A tyrosine in a target loop, flanked by the first three helices of the starting binder, was the most distinctive residue of this site. The target was an antitoxin SocA-like Panacea domain-containing protein from Enterobacterales, possibly a single domain of it, and the binder was a 68-residue miniprotein. All structures and binding effects described here came from calculation, not experiment.

Target sequence: MYSPVQVANRFVMLGNQHQNPLTHMQLQKLTYIAHGYYLAFTGRPLLNEFVSAWKYGPVIPGMYDAFKNYGNKPVASPAMAPQGMTPMDPQADSVIGAVYQYYGNKDGIELSTLTHMPGTPWSQAYTGLSSTIIPNEIIKSYYNALITNQQACQGL

Starting binder: SKFFTEEDRENKWVIQQLRNGTEKAKKLIAYYVLLLGLTAEKIMDVFEKSKEEVEEIFRMEEEIRKNQ

Backbone model:
């Protein structure tokens, strides 16, 4: 498991390498999506912190403070990560790379729409109360279903 | 504003991005209408939308419901 800031920093580096600097809103959604696919592929969480159901979408509170000062502007460089983090394994790097390739060209509004649709983990977990945790099992089940549907979907 | 809640304060970074006039912003607000029950007054005040834009958003929400 890795800190949300460490995973987000990998997306910052990928965005910069592709001349596609990412906003805080994009980083929140890409990090969440990577966590979902990693749960589906490995059965284990990518993130060492919980995803929360905020009113306007899934949010990872543990990375919010690191990037909030950018406002709407693209994040220029990696944030300060906590000391003593576990080195990322090749499976985590592969999932992050694939998520960037599929979703990294979508803006924050598009990514928020995708993660807020009916039937998403957010919609299942949000109770109308602030800061509800989205259980990893709900996230895992949703992303397993996405993978199965993507494999079955041809010609779209 | 009287429609701006404490939860909206937490999400100001999202709300501010949705104040633009793009179709993508209106579509996401339409999902918020469907899932959260946003009122026309809240959309006008918090998301700074015109009455015409609110009508467009409610049409989008209706289309989203039909496609479920």
């Amino acid at each position: 498991m890795y800190s949300p800031v460490q995973v987000a920093n990998r997306f910052v580096m990928l965005g910069n390498q592709h001349q596609n600097p990412l906003t805080h809103m994009q980083l929140q959604k890409l990090t969440y999506i990577a966590h979902g696919y990693y749960l589906a592929f490995t059965g284990r969480p990518l993130l060492n912190e919980f995803v929360s159901a905020w009113k306007y979408g899934p949010v990872i509170p543990g990375m919010y403070d690191a990037f909030k000062n950018y406002g709407n502007k693209p994040v220029a460089s990696p944030a300060m990560a906590p000391q003593g983090m576990t080195p990322m394994d090749p499976q985590a790097d592969s999932v992050i790379g694939a998520v960037y390739q599929y979703y990294g060209n979508k803006d924050g509004i598009e990514l928020s729409t995708l993660t807020h649709m009916p039937g998403t983990p957010w919609s299942q977990a949000y109770t109308g109360l602030s800061s509800t945790i989205i259980p990893n099992e709900i996230i895992k089940s949703y992303y397993n279903a996405l993978i199965t549907n993507q494999q079955a979907c041809q010609g779209l | 504003s009287k429609f701006f809640t404490e939860e909206d304060r937490e999400n100001k970074w999202v709300i501010q991005q949705l104040r633009n006039g793009t179709e993508k912003a209106k579509k996401l607000i339409a999902y918020y209408v469907l899932l959260l029950g946003l009122t026309a007054e809240k959309i006008m005040d918090v998301f700074e939308k015109s009455k015409e834009e609110v009508e467009e958003i409610f049409r989008m929400e209706e289309e989203i419901r039909k496609n479920q």

That tyrosine, target Tyr56, lay beside Lys55. The binder's first helix also reached target His24, Met25, Gln28 and Tyr64, while its second ran along the target surface from Asp107 to Tyr126.

Changing glutamine 17 to proline, in the binder's first helix, was predicted to strengthen binding. The proline stayed against target Asn72 but left Met25. Binder Glu7 took over from Asp8 the salt bridge to target Lys55 and the hydrogen bond to Tyr56. Proline restricts the backbone and may have repositioned this segment. The substitution was kept.

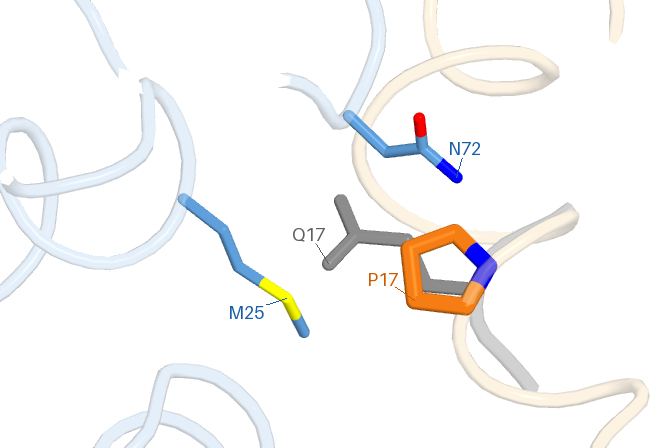
Glutamine 17 to proline near target Met25 and Asn72, with the old side chain gray, the new one orange and target residues blue. Throughout, dashed lines are the polar contacts of just the one model drawn; only those that persist from model to model count as bonds in the text.

Next door, glutamine 16 to glutamate brought a predicted gain and was carried forward. Both side chains only grazed target Asn72, so any benefit was probably indirect. Binder Asp8 replaced Glu7 at target Tyr56, Asn11 settled against that ring, and Glu10 formed a backbone hydrogen bond with target Tyr64, although the Glu7 salt bridge disappeared.

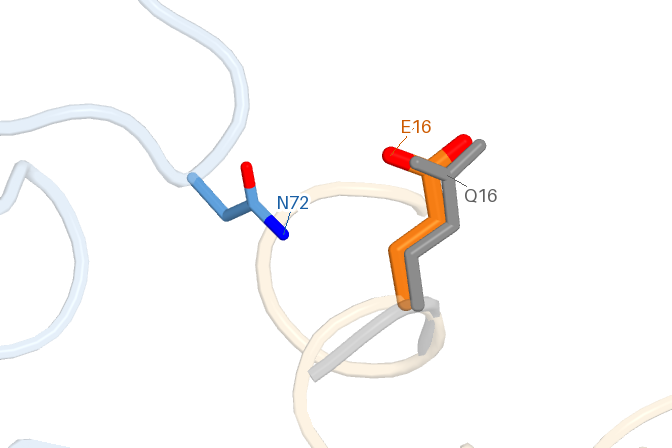
Glutamine 16 to glutamate beside target Asn72.

The glutamate 7 to asparagine mutant scored far below the best design so far. In the first helix, Glu7 had rested on target Lys55 and hydrogen-bonded to Ser130, whereas the shorter, neutral asparagine hardly reached the lysine. The contacts just gained by binder Asp8, Glu10 and Asn11 were also lost, suggesting that Glu7 helped position the helix.

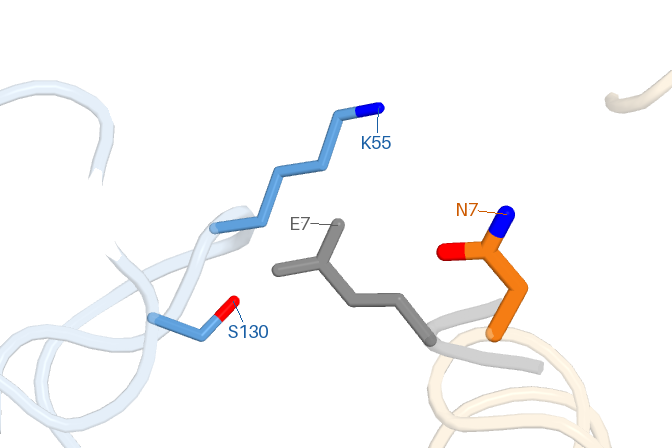
Glutamate 7 to asparagine with target Lys55 and Ser130.

With alanine 25 to arginine, in the second helix, the design was expected to be a much weaker binder. The alanine had lightly brushed target Ile109. The mutant could not be placed reliably on the target, so crowding by the long, charged side chain was only a possible explanation.

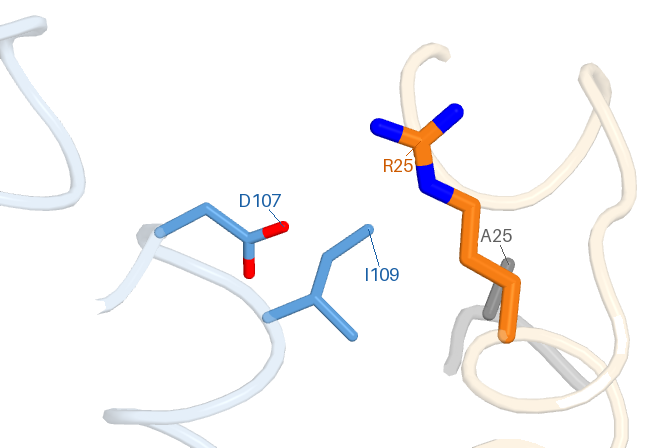
Alanine 25 to arginine near target Asp107 and Ile109.

Leucine 36 to serine, further along that helix, was predicted to strengthen binding and was retained. The leucine had lain against target Lys55, Tyr56, Trp122 and Tyr126, while the serine instead hydrogen-bonded to the Lys55 backbone. Binder Val14 also met target Tyr56, and binder Leu35 reached Met117. A small polar group apparently suited this loop edge better than hydrophobic bulk.

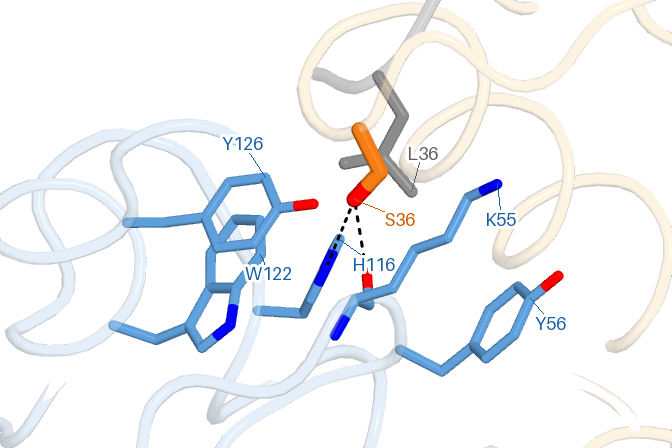
Leucine 36 to serine among target Lys55, Tyr56, His116, Trp122 and Tyr126.

Tyrosine 32 to leucine, also in the second helix, produced a large predicted loss. Leucine still touched target Tyr56 and His116 but had no hydroxyl to bond with the Tyr56 backbone, and binder Glu7 lost its hydrogen bond to target Ser130. In this sequence context, nothing appeared to compensate for those polar contacts.

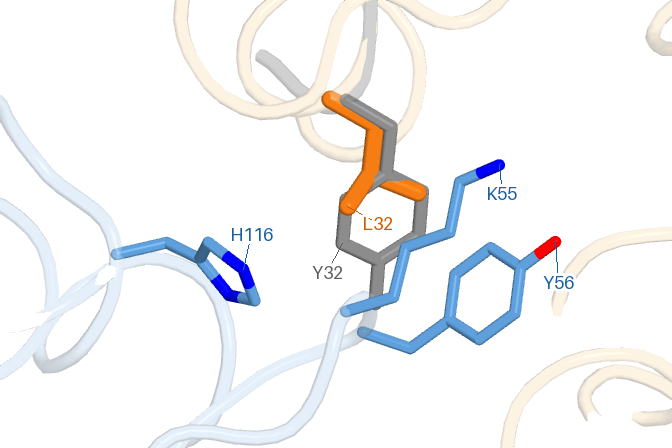
Tyrosine 32 to leucine with target Lys55, Tyr56 and His116.

The next mutant combined tryptophan 13 to tyrosine, valine 14 to alanine, tyrosine 32 to tryptophan and lysine 42 to glutamate, and it scored far below the best design so far. No dependable binding arrangement emerged. Previously, Trp13 had nestled among target His24, Met25, Gln28, Val59 and Tyr64, and both Val14 and Tyr32 had touched Tyr56. Reversing the charge of Lys42, in the third helix near target Lys55, might have relieved repulsion, but the individual effects could not be separated.

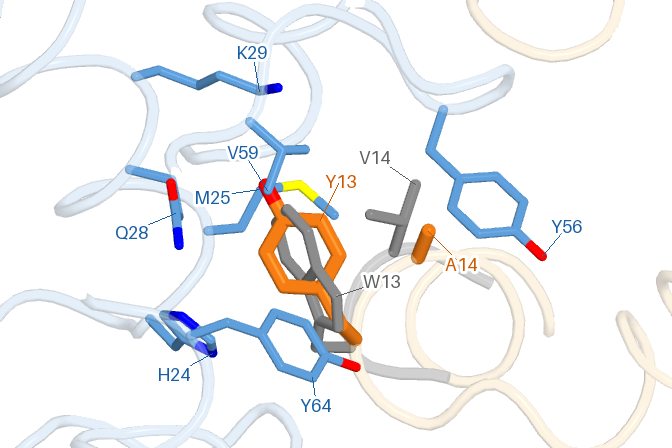
Tryptophan 13 to tyrosine and valine 14 to alanine with target His24, Met25, Gln28, Lys29, Tyr56, Val59 and Tyr64.

Glycine 21 to alanine, in the loop between the first two helices, was predicted to weaken binding greatly. The glycine had made no persistent target contact, and the mutant's placement was uncertain, so contacts did not explain the result. The turn may have needed glycine's flexibility in this background.

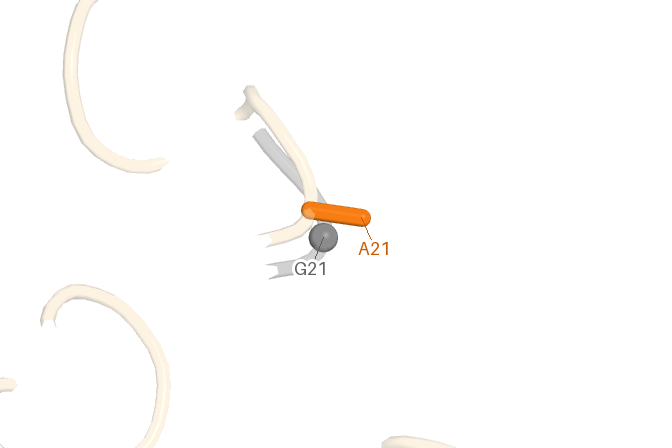
Glycine 21 to alanine, with no target residue close enough to be drawn.

A predicted loss followed lysine 24 to arginine in the second helix. Lysine had formed salt bridges with both target Asp107 and Glu110, but arginine retained only the one to Asp107. The charge was unchanged, so the broader guanidinium group presumably fitted the acidic pair less well.

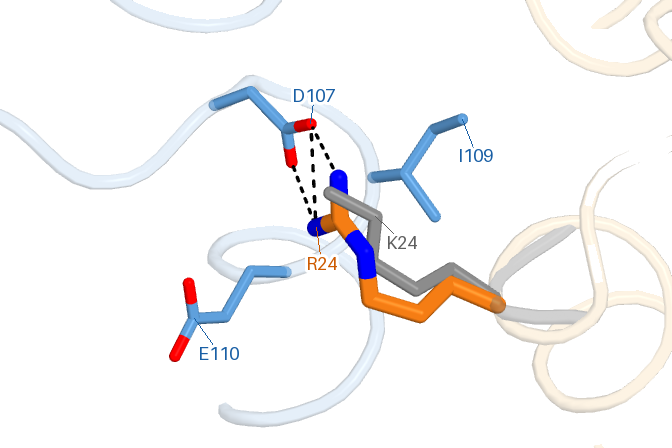
Lysine 24 to arginine near target Asp107, Ile109 and Glu110.

Together, lysine 12 to leucine, glycine 21 to alanine, tyrosine 32 to leucine and leucine 35 to glutamine scored above the best design so far, and all four were carried forward. In the second helix, Leu35 had contacted target His116, Met117, Pro118 and Trp122. Gln35 instead lay along Trp122, Ser123 and Tyr126, hydrogen-bonding to the Ser123 side chain and the backbones of Ser123 and Tyr126. Binder Leu32 now reached target Trp122 as well as Tyr56 and His116, Ala21 skimmed Ile109, and position 12 still had no lasting target contact.

The substitutions at 21 and 32 had each scored far lower alone, so their effects depended on context. The glutamine's hydrogen bonds were a plausible source of compensation, but no mutant isolated them.

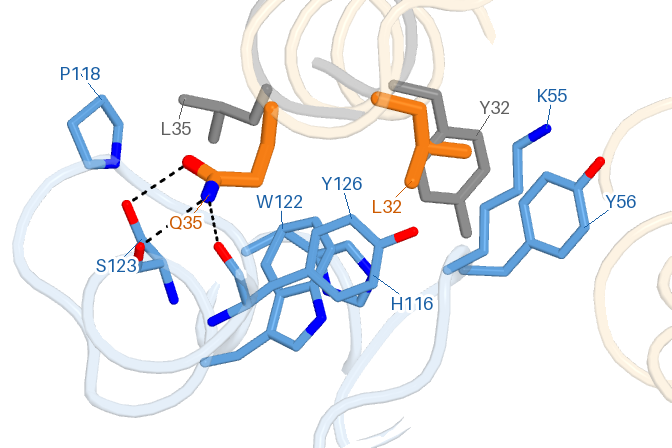
Leucine 35 to glutamine and tyrosine 32 to leucine with target Lys55, Tyr56, His116, Pro118, Trp122, Ser123 and Tyr126.

Isoleucine 64 to phenylalanine, in the fourth helix, was expected to give a much weaker binder. The isoleucine had leaned on target Pro118. The larger ring may have disturbed that contact or the binder's own packing, though the modelled complex was too uncertain to tell.

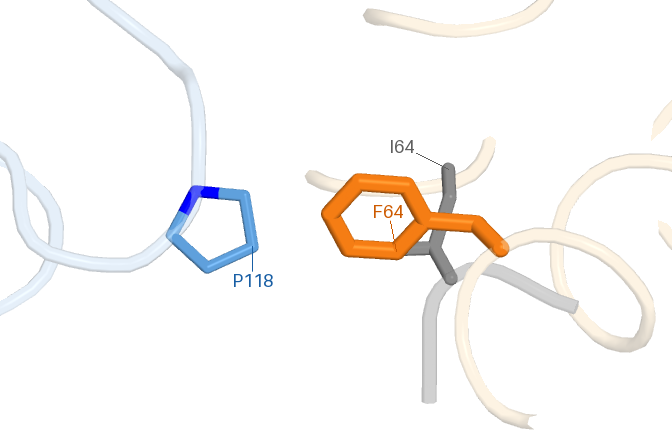
Isoleucine 64 to phenylalanine near target Pro118, with the mutant laid onto the earlier design's pose.

Changing lysine 24 to glutamate was predicted to weaken binding. The salt bridges to target Asp107 and Glu110 vanished, leaving only glancing contact with Ile109 and Thr113, and binder Leu18 came off Ile109. The acidic patch probably repelled the new negative charge.

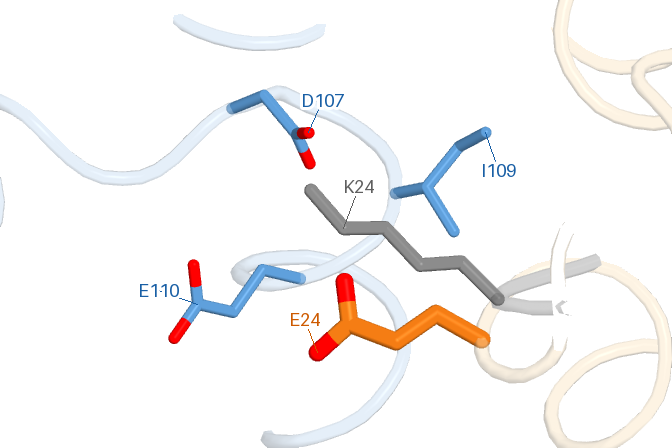
Lysine 24 to glutamate near target Asp107, Ile109 and Glu110.

The asparagine 11 to phenylalanine mutant scored below the best design so far. This first-helix position kept its contacts with target Trp54 and Tyr56 and added Val59. The contacts did not account for the decline, but they showed that extra hydrophobic surface did not guarantee a predicted gain.

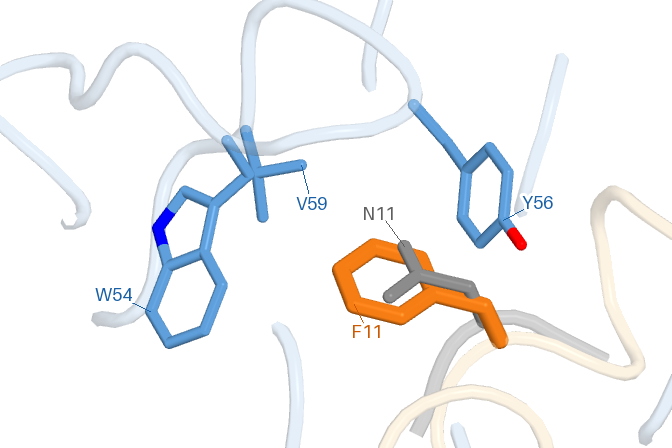
Asparagine 11 to phenylalanine with target Trp54, Tyr56 and Val59.

For leucine 38 to tyrosine, in the loop after the second helix, the predicted loss was large. Either residue touched target Tyr56, but in the mutant binder Ser36 lost both its hydrogen bond and its packing with Lys55, and Leu18 left target Ile109. The bulkier ring may have nudged the binder out of position.

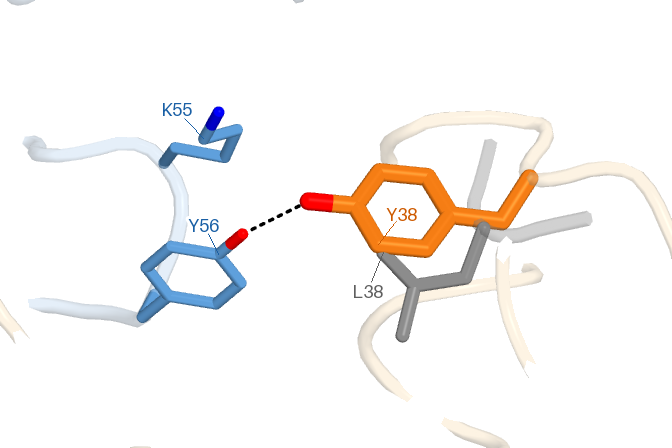
Leucine 38 to tyrosine beside target Lys55 and Tyr56.

Phenylalanine 47 to proline was expected to make a far weaker binder. Phe47 had reached from the third helix to target Tyr56, and the mutant yielded no trustworthy complex. Proline removed the aromatic ring and, lacking a backbone amide hydrogen, probably distorted the helix too.

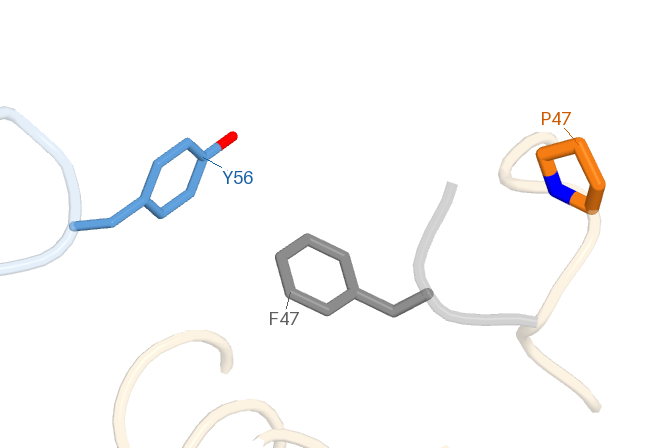
Phenylalanine 47 to proline near target Tyr56, with the mutant laid onto the earlier design's pose.

Leucine 28 to arginine, in the second helix, was predicted to weaken binding sharply. Arginine preserved the leucine's contacts with target Ile109, Ser112 and His116, reached Thr113, and hydrogen-bonded to Ser112 and His116. However, binder Lys24, Tyr31 and Leu32 lost packing against target Glu110, His116 and Trp122, respectively. Burying a charge and unsettling these neighbors likely outweighed the new bonds.

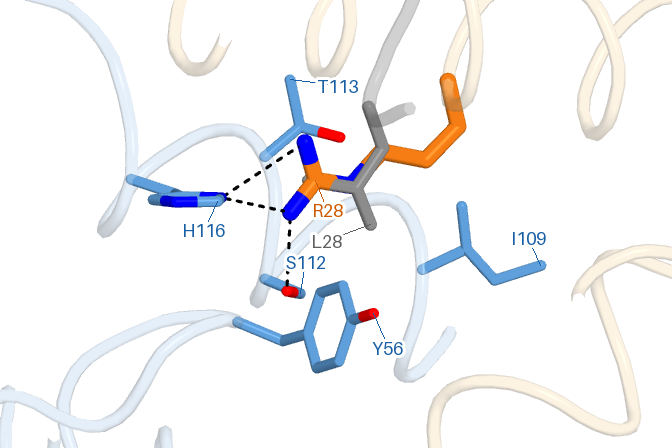
Leucine 28 to arginine among target Tyr56, Ile109, Ser112, Thr113 and His116.

The best design overall carried Leu12, Glu16, Pro17, Ala21, Leu32, Gln35 and Ser36. It scored far above the starting binder, and its interface was predicted with confidence.

Final binder: SKFFTEEDRENLWVIEPLRNATEKAKKLIAYLVLQSGLTAEKIMDVFEKSKEEVEEIFRMEEEIRKNQ

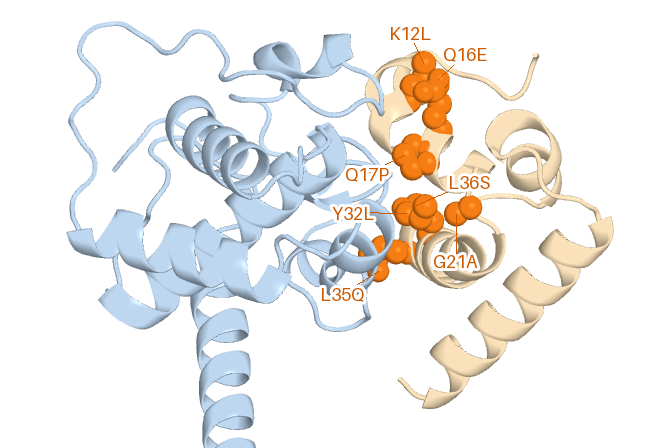
The final complex, with the target pale blue, the binder pale orange and side chains that differ from the start as orange spheres.

The predictions favored enclosing target Tyr56 with binder Ile15, Leu32, Leu38 and Phe47, together with polar Asp8 and Asn11. Along the target's helical face, they favored leucine at 28, isoleucine at 64 against Pro118, and lysine at 24 to span Asp107 and Glu110. Near target Lys55, glutamate at 7 and a small hydrogen-bonding serine at 36 were preferred. Glutamine at 35 bonded to target Ser123 and Tyr126, but it was supported only in combination with Leu12, Ala21 and Leu32. Binder Trp13 and Tyr31 made broad aromatic contacts, although neither was tested alone.

The predictions disfavored arginine at binder positions 24, 25 and 28, negative charge at 24, larger aromatic side chains at 11, 38 and 64, and proline at 47. Overall, they favored compact hydrophobic packing bordered by well-placed polar groups over added bulk.